# Reading a nanobody interface on succinate dehydrogenase

The target is a protein from Rhodobacterales annotated as succinate dehydrogenase, possibly just one domain of it.

Target sequence: MRRVTLIIASLAALGACSELSAEGDRIARASAKGVVNGVVANQFPGMNVAPITDCIIDNAAISEVYMIAEAAVVGPTPATSQLILDIAQRPATVECAANTALDSVLLGVR

The site is helical and draws on two stretches of the target, Glu23 to Asn37 and Tyr66 to Val74. The binder is a 121-residue nanobody, numbered sequentially along its chain rather than by an antibody scheme.

Starting nanobody: QVQLVESGGGLVQAGGSLRLSCAASGFTLPPLSVHWYRQAPGKEREWVAAILIVRGTTHYADSVKGRFTISRDNAKNTVYLQMNSLKPEDTAVYYCNVVTVDDDGNFDDYWGQGTQVTVSA

Here is the predicted structure of the unmutated complex.
């Protein structure tokens, strides 16, 4: 029993490190979502951009998410906008956006 | 409630150094970033430096690059601004600014009351 308790305590410490990494990725994705929303809304005023934003974030590499998230701090640049547009044009992003539109039709919300 | 307390300001001769501290408490979500701003009398508030809390990435205004260093002590939940090679032009009230973001991408920010830095010739 005492040795099992010590093993559980060690696993909890490792779990805490994993939670900090996952929390950091979550914060970076939340920040990047805010940046992408602003960039895409400026390019397409009056359009509902939320489905596109999620597809862009989901199809970005983690390093690209962190670069976009950083723009929330230092301000978006033309390079930020170009990166977002490049991700938006990826086949996986386009497929994601198309599937989201199809799901909306099938759910009958439109 | 969120509280931000700046400290470490004071009077120093040109060429000297000071270390500012920003102690943060009361956050329900981890912050995204911490910034330092400064405002000299009769001037607009200007951005000085930033640190992203998760990865520790740092950014500086051109006027302070190479002289100022922003850092964090995670154990103390405190952000520092080390100011070296101080010039009279660095005289200002220095403000700590903490930025948060929710899961929907909405940003919010919090300000301290400021600490005075005075650099004499």
């Amino acid at each position: 029993m005492r040795r099992v308790t010590l093993i559980i305590a060690s696993l909890a410490a490792l779990g805490a490190c994993s939670e900090l990494s996952a929390e950091g990725d979550r914060i970076a994705r939340a920040s990047a979502k805010g940046v992408v929303n602003g960039v895409v809304a400026n390019q397409f005023p009056g359009m509902n951009v939320a489905p596109i934003t999620d597809c862009i974030i989901d199809n970005a590499a983690i390093s690209e998410v962190y670069m976009i998230a950083e723009a929330a701090v230092v301000g978006p640049t033309p390079a930020t906008s170009q990166l977002i547009l490049d991700i938006a044009q990826r086949p996986a992003t386009v497929e994601c956006a198309a599937n989201t539109a199809l799901d909306s039709v099938l759910l009958g919300v439109r | 409630q969120v509280q931000l307390v700046e400290s470490g300001g004071g009077l120093v001769q040109a060429g000297g150094s000071l270390r500012l501290s920003c102690a943060a408490s009361g956050f329900t979500l981890p912050p995204l970033s911490v910034h330092w701003y400064r405002q000299a009398p009769g001037k607009e508030r200007e951005w000085v430096a930033a640190i992203l809390i998760v990865r520790g990435t740092t950014h500086y205004a051109d006027s302070v690059k190479g002289r100022f260093t922003i850092s964090r002590d995670n154990a103390k939940n405190t952000v520092y601004l080390q100011m070296n090679s101080l010039k009279p032009e660095d005289t200002a009230v220095y403000y700590c600014n903490v930025v948060t973001v929710d899961d929907d991408g909405n940003f919010d920010d919090y300000w301290g009351q400021g600490t005075q830095v005075t650099v004499s010739a």

All structures and binding effects described here come from computation, not measurement. Each design mutates the running best, initially the starting nanobody, and is compared with it.

## 1. L52F

L52F is predicted to impair binding severely. In the running best, Leu52 of CDR2 rests against the target's Glu70 and Val73. With phenylalanine, no reliable pose emerges, perhaps because the rigid ring needs more room than this spot offers.

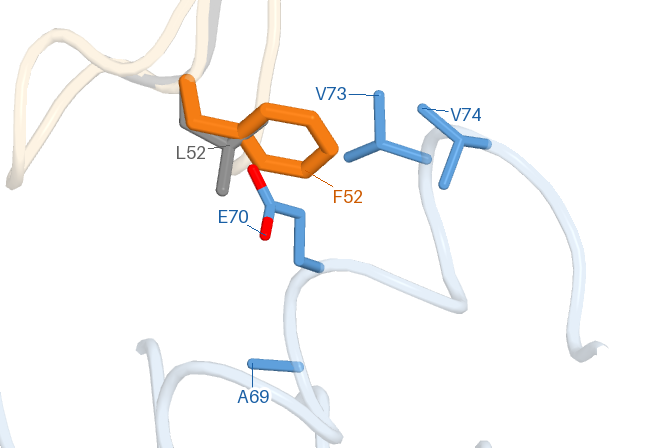
L52F overlaid on the earlier pose near target Glu70 and Val73, with the old side chain gray, the new one orange and target residues blue. Each close-up shows one of several predicted models, with close polar atoms joined by dashes; the text goes by what most predictions agree on, which may be fewer bonds.

## 2. L32Q+H35F+D102L

Predicted affinity decreases sharply with L32Q+H35F+D102L. Leu32 in CDR1 lies against target Ile27 and Ser31, while the binder's His35 and Asp102 only graze target Val73 and Ala30, respectively. The mutant's placement is uncertain. Polar glutamine may suit Ile27 poorly, but the three effects cannot be separated.

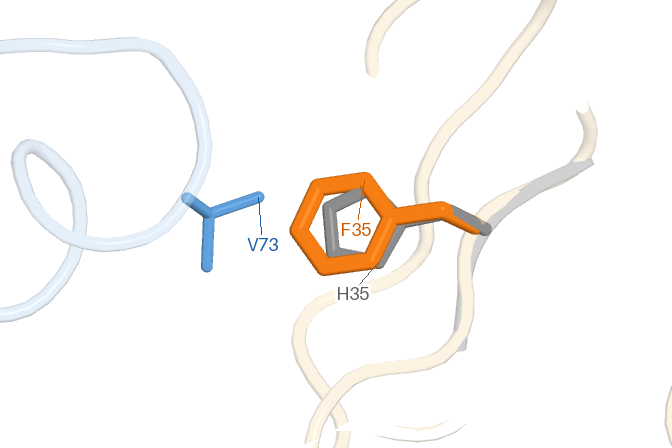
H35F near target Val73, superimposed on the earlier pose.

## 3. S33T

S33T is computed to be strongly unfavorable. Ser33 in CDR1 just brushes target Val73, yet adding one methyl group leaves the complex without a dependable model. So slight a contact does not explain the loss.

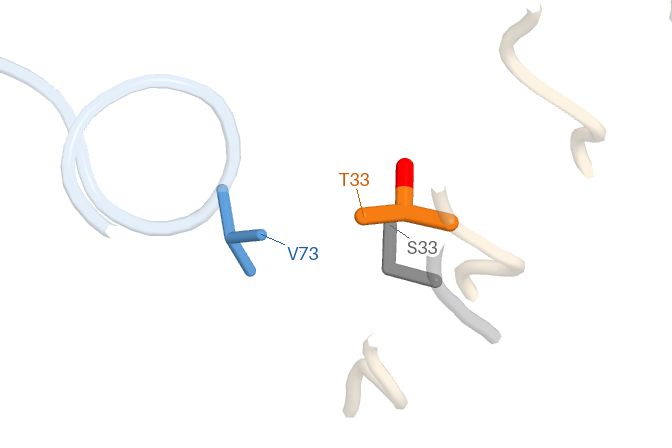
S33T beside target Val73.

## 4. P31I+H35W+F107Y

The combination P31I+H35W+F107Y brings a large decrease in predicted affinity. In CDR1, Pro31 and His35 lightly touch target Ile27 and Val73, respectively, while Phe107 in CDR3 lies on target Ser31, Gly34 and Ala72. All three side chains grow and the pose becomes uncertain, but this design cannot show which mutation is responsible.

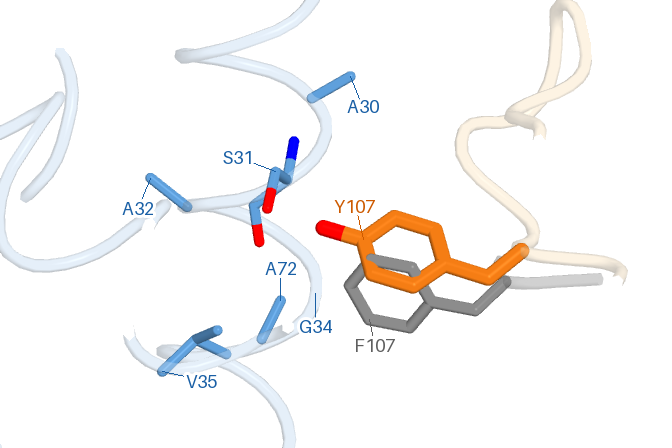
F107Y near target Ser31, Gly34 and Ala72, overlaid on the earlier pose.

## 5. P30D+V54I+D103E

P30D+V54I+D103E leaves predicted affinity essentially unchanged. In CDR1, Pro30 contacts target Glu23 and Ile27. Asp30 keeps Ile27 and forms a salt bridge with target Arg26, but sits near the like-charged Glu23. In CDR2, Ile54 retains valine's contacts with target Gly24 and Ile27 and adds Ala28 and Tyr66.

In CDR3, Glu103 keeps a backbone hydrogen bond to target Lys33 but loses the salt bridge that Asp103 makes with Arg26. Gains and losses may cancel, and the starting nanobody remains the running best.

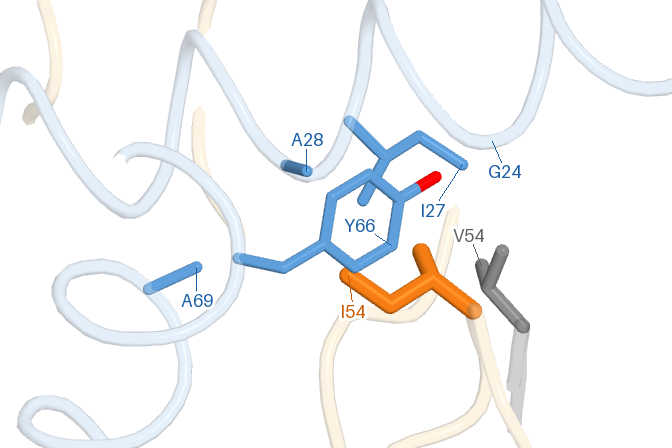
V54I among target Gly24, Ile27, Ala28 and Tyr66.

## 6. G105S

With G105S, predicted affinity decreases steeply. Gly105 in CDR3 skims target Ala30, Lys33 and Gly34, and the serine version cannot be placed reliably. The loop may need glycine's backbone freedom, or lack room for a side chain so near the helix.

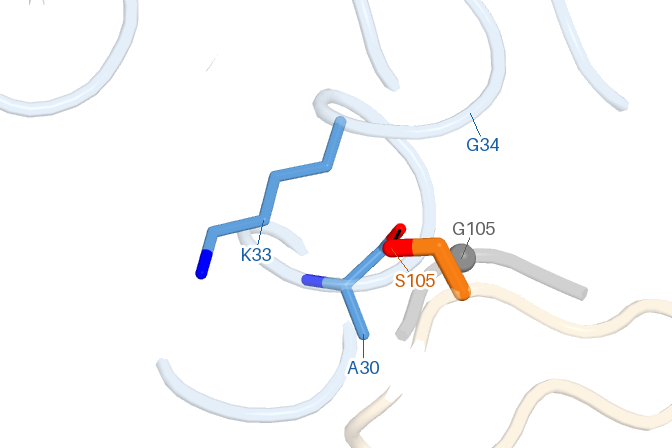
G105S beside target Ala30, Lys33 and Gly34.

## 7. L32K+L52M+D103S

L32K+L52M+D103S is predicted to impair binding greatly. It alters Leu32, which meets target Ile27 and Ser31, Leu52, which meets target Glu70 and Val73, and Asp103, the partner of target Arg26. No clear pose results. Placing charge beside Ile27 and removing it beside Arg26 are both plausible costs.

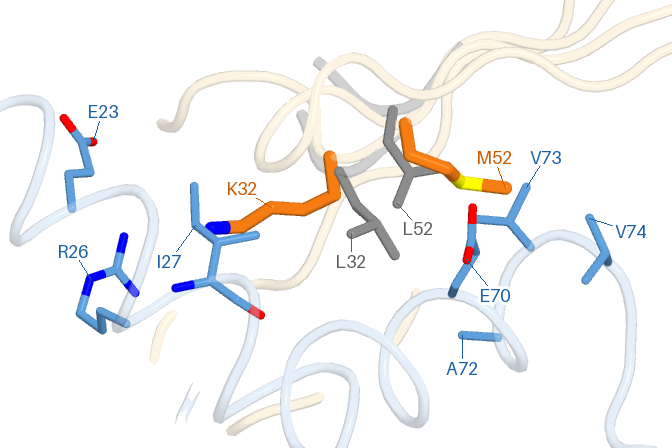
L52M and L32K on the earlier pose, near target Ile27, Glu70 and Val73.

## 8. T57I+D103Y+F107L

T57I+D103Y+F107L is computed to be highly unfavorable. Thr57 in CDR2 only grazes target Glu70, but the other two mutations remove the charge facing target Arg26 and the ring covering target Gly34. Either loss might account for the unresolved pose, and neither is tested alone here.

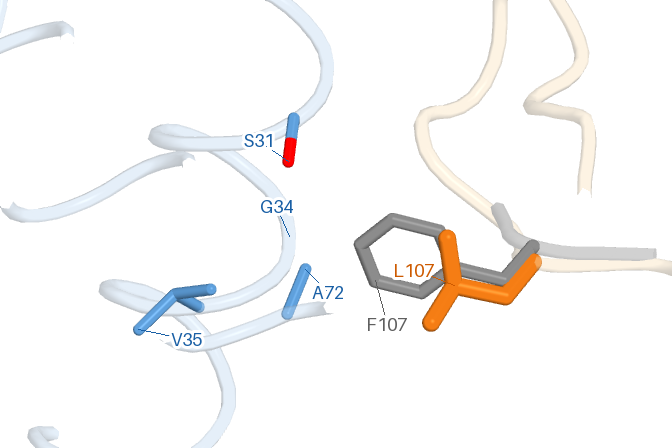
F107L on the earlier pose, near target Ser31, Gly34 and Ala72.

## 9. P31M

P31M causes a large decrease in predicted affinity. The binder's Pro31 hardly meets target Ile27, yet with methionine there is no trustworthy pose. Because proline restricts the backbone, its role may be to shape CDR1.

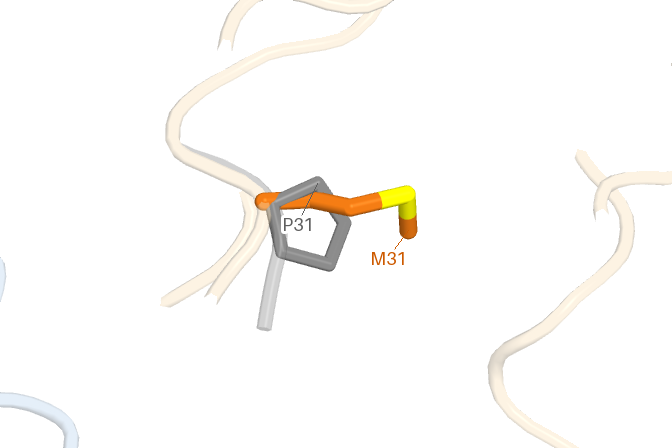
P31M on the earlier pose, with no target residue close enough to draw.

## 10. T57V+V101E+F107Y

Predicted affinity decreases greatly for T57V+V101E+F107Y, and the binder's position becomes uncertain. Thr57 loses its hydroxyl near target Glu70, and Phe107 gains one near target Ser31. Val101 in CDR3, which sits against target Ala30 and Ser31, becomes charged. Burying that charge could be costly, though the cause is not isolated.

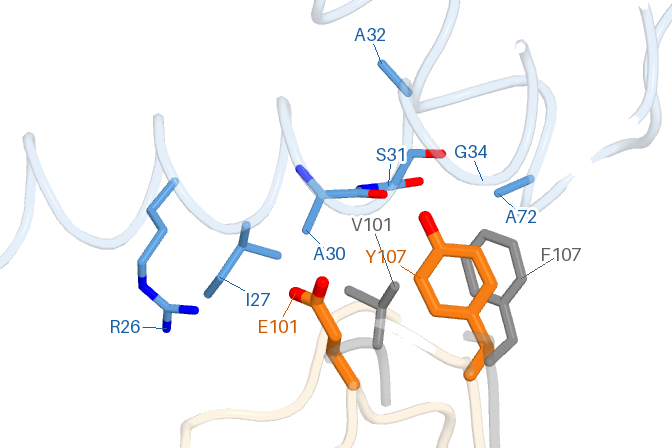
F107Y and V101E on the earlier pose, near target Ala30, Ser31 and Gly34.

## 11. V54S

V54S is predicted to impair binding. The binder's Val54 covers target Gly24 and Ile27, whereas serine yields no convincing pose. This patch probably wants a nonpolar side chain, consistent with isoleucine being accommodated in design 5.

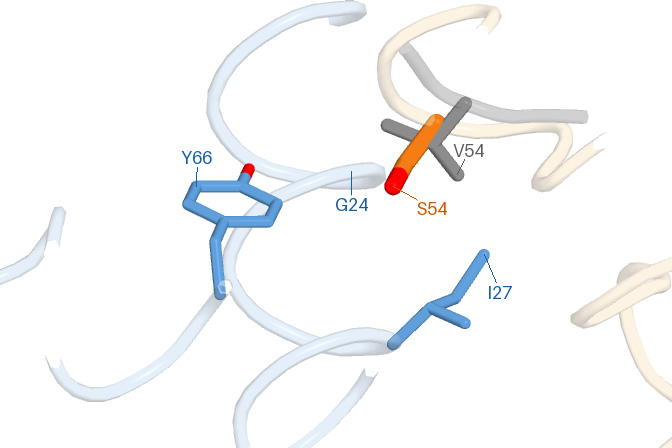
V54S near target Gly24, Ile27 and Tyr66.

## 12. F107K

F107K is computed to be very unfavorable, and no dependable pose is found. A glycine leaves a shallow depression on a helix, and the binder's Phe107 covers the one at target Gly34, along with Ser31 and Ala72. Flexible, charged lysine is probably a poor substitute for that flat ring.

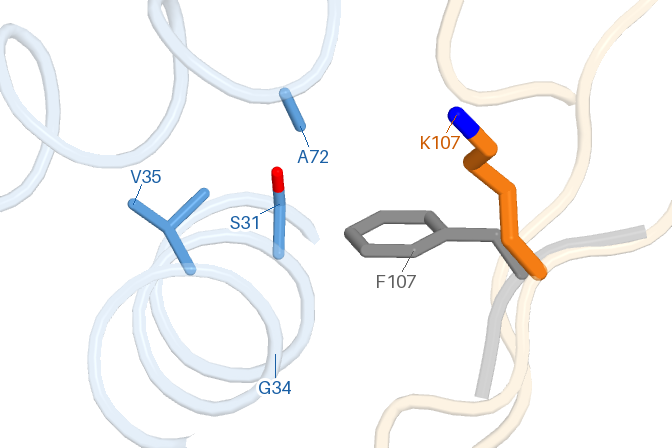
F107K on the earlier pose, near target Ser31, Gly34 and Ala72.

## 13. P30R+R55H+G105N

P30R+R55H+G105N is predicted to impair binding heavily. The binder gives up Pro30 against target Glu23 and Ile27, Arg55 against target Tyr66, and Gly105 near target Ala30. The mutant cannot be positioned with confidence. Design 6 makes the lost glycine a suspect, although Arg30 might also repel target Arg26.

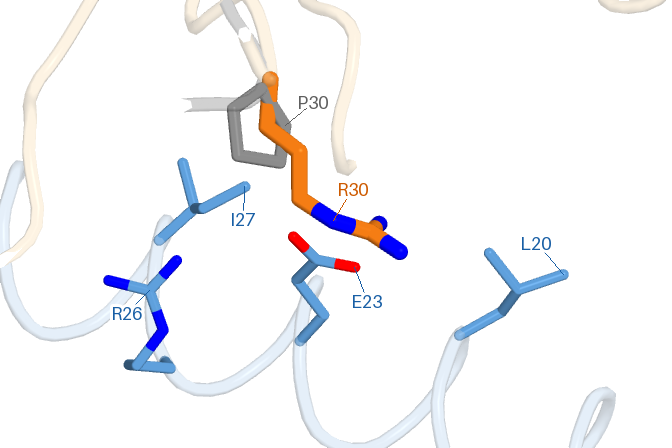
P30R on the earlier pose, near target Glu23, Arg26 and Ile27.

## 14. P31Q

Predicted affinity decreases with P31Q, though less than with P31M. Again a residue that scarcely touches target Ile27 is replaced and the pose becomes doubtful. That polar and nonpolar replacements both suffer suggests the binder's proline matters for loop shape.

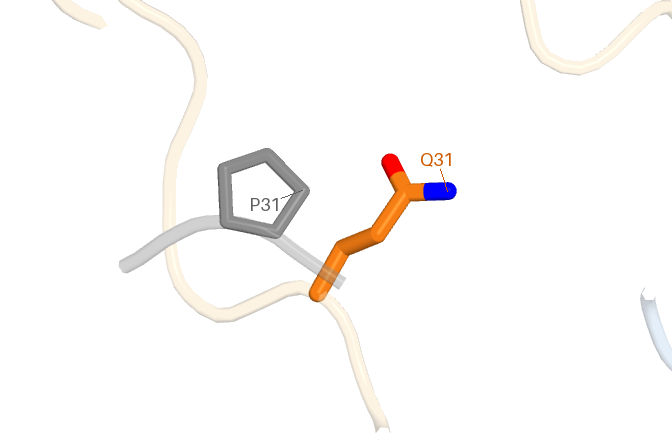
P31Q, with no target residue near enough to be shown.

## 15. F107Y

F107Y increases predicted affinity and becomes the running best. Tyr107 keeps phenylalanine's contacts with target Ser31, Gly34 and Ala72 and adds hydrogen bonding to the backbone of target Ser31 and Val35. The pose shifts, bringing the binder's Leu32 against target Val73.

Tyrosine appears to supply a polar anchor while preserving the flat ring. Designs 4 and 10 also contain it, so their losses probably arise from the accompanying mutations. A combination can hide a useful change.

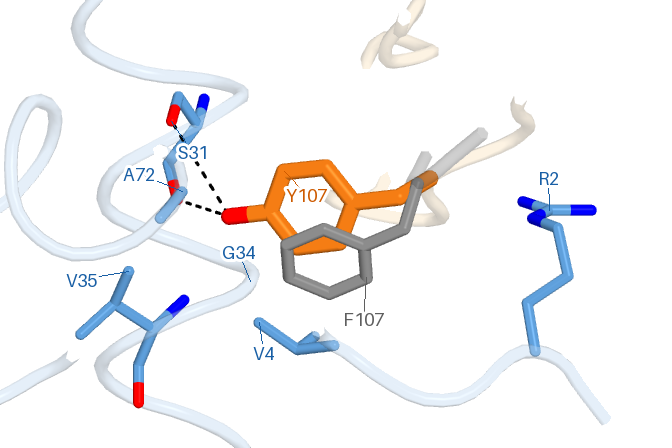
F107Y with target Ser31, Gly34, Val35 and Ala72.

## 16. H59W

H59W is predicted to improve binding further, and it joins F107Y in the running best. His59 in CDR2 hydrogen bonds to target Glu70 and lies against Glu70 and Val74. Trp59 gives up the hydrogen bond but keeps that packing and extends it to target Val73.

The pose shifts again, and the binder's Leu32 and Leu52 lose contact with target Val73 and Glu70, respectively. Covering the two valines with a broad ring seems to outweigh these losses.

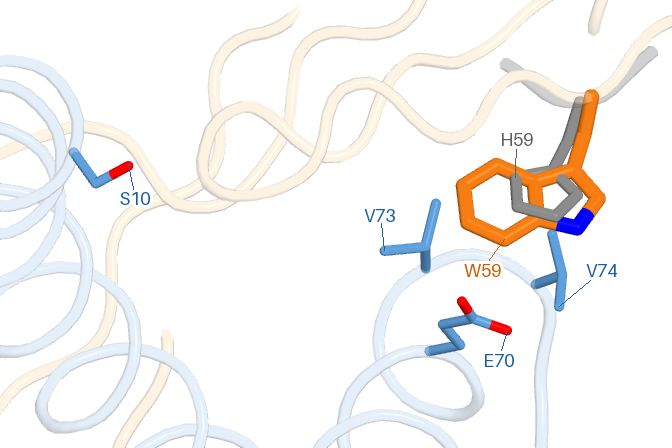
H59W with target Glu70, Val73 and Val74.

## 17. Y107N

Y107N is computed to be unfavorable. Tyr107 provides both packing and hydrogen bonding around target Ser31, whereas Asn107 makes no persistent contact. The binder shifts and its Val54 reaches target Tyr66, evidently too little to compensate. Asparagine can form hydrogen bonds but probably lacks the necessary reach and surface, so Tyr107 stays.

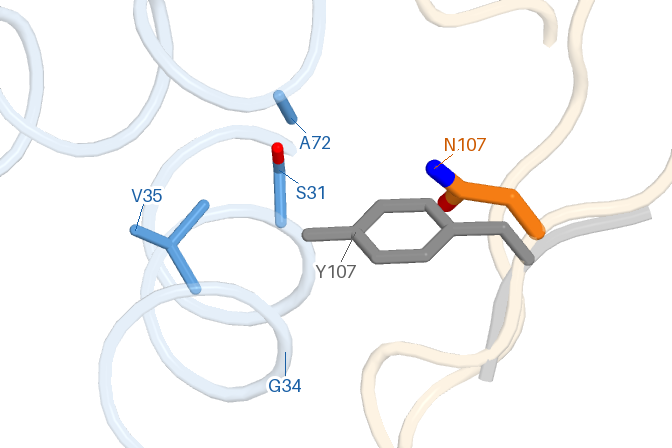
Y107N near target Ser31, Gly34, Val35 and Ala72.

## 18. P30V+D104G+G105L

A large decrease in predicted affinity follows P30V+D104G+G105L, and the binder adopts a different pose. Val30 loses proline's contact with target Ile27, and Gly104 loses aspartate's light touch on target Lys33 and Asn37. Leu105 brushes only target Ala30, where glycine also skims Lys33 and Gly34. The result fits a need for Gly105 without isolating it.

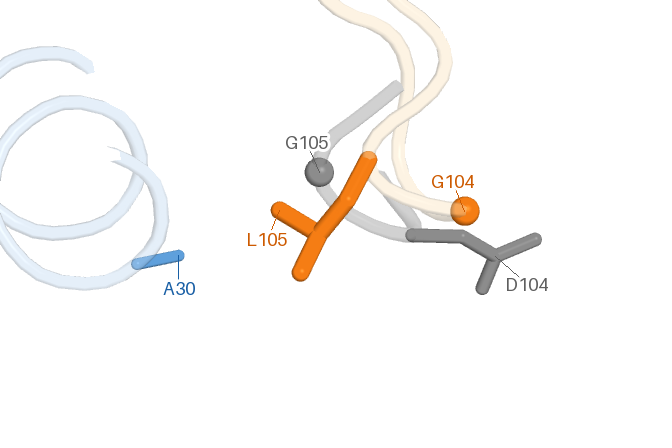
G105L and D104G near target Ala30, with the old binder laid onto the new pose.

## 19. L29S+P30D+V54I

L29S+P30D+V54I is predicted to improve binding and becomes the running best. Position 29 in CDR1 has no lasting target contact as either leucine or serine. Asp30 retains proline's contact with target Ile27 and adds a salt bridge to Arg26, despite the nearby Glu23. Ile54 keeps target Ile27, loses Gly24 and gains Ala28 and Tyr66.

P30D and V54I also appear in the neutral design 5. Keeping Asp103 may make the difference here, but L29S, Tyr107 and Trp59 also distinguish the two designs, so no single mutation can take the credit.

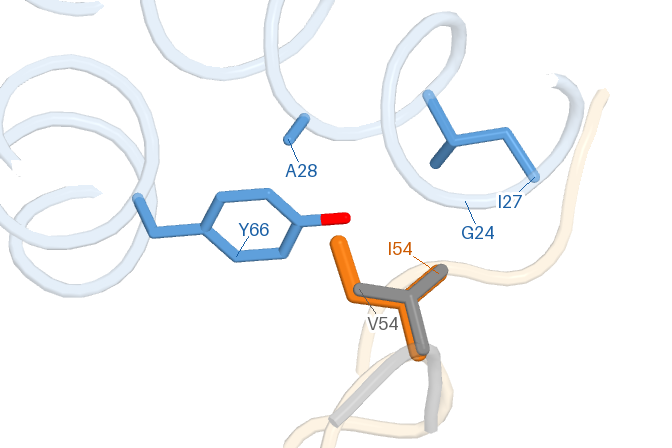
V54I with target Gly24, Ile27, Ala28 and Tyr66.

## What this target wants from a binder

The best design overall carries L29S+P30D+V54I+H59W+F107Y. Its predicted affinity is far higher than that of the starting nanobody, and its interface is modelled with confidence.

Final nanobody: QVQLVESGGGLVQAGGSLRLSCAASGFTSDPLSVHWYRQAPGKEREWVAAILIIRGTTWYADSVKGRFTISRDNAKNTVYLQMNSLKPEDTAVYYCNVVTVDDDGNYDDYWGQGTQVTVSA

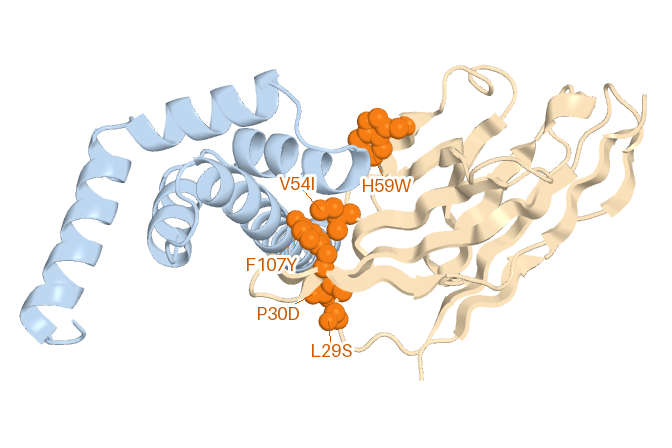
The whole final complex, with the target pale blue, the binder pale orange and side chains that differ from the start as orange spheres.

The predictions favor two aromatic anchors, each supported by a single mutation. Tyr107 covers target Ser31, Gly34 and Ala72 while hydrogen bonding to the target backbone, and Trp59 spreads over target Glu70, Val73 and Val74. Elsewhere they favor moderate nonpolar side chains: Ile54 on target Ile27, Ala28 and Tyr66, Leu32 on target Ser31, and Val101 on target Ala30. The binder's Ser33 and His35 also rest on target Val73.

Complementary polar groups complete the modelled interface. The binder's Asp30 and Asp103 both pair with target Arg26, and Asp103 keeps its backbone hydrogen bond to target Lys33. Target Glu70 receives a salt bridge from Arg55 and a hydrogen bond from Thr57. None of these interactions is tested in isolation.

The predictions argue against a small polar residue at binder position 54, losing the ring at 107, or adding bulk at 33 or 52. They also favor keeping Pro31 and Gly105, which contribute little direct contact but may hold the loops in a shape that fits these helices.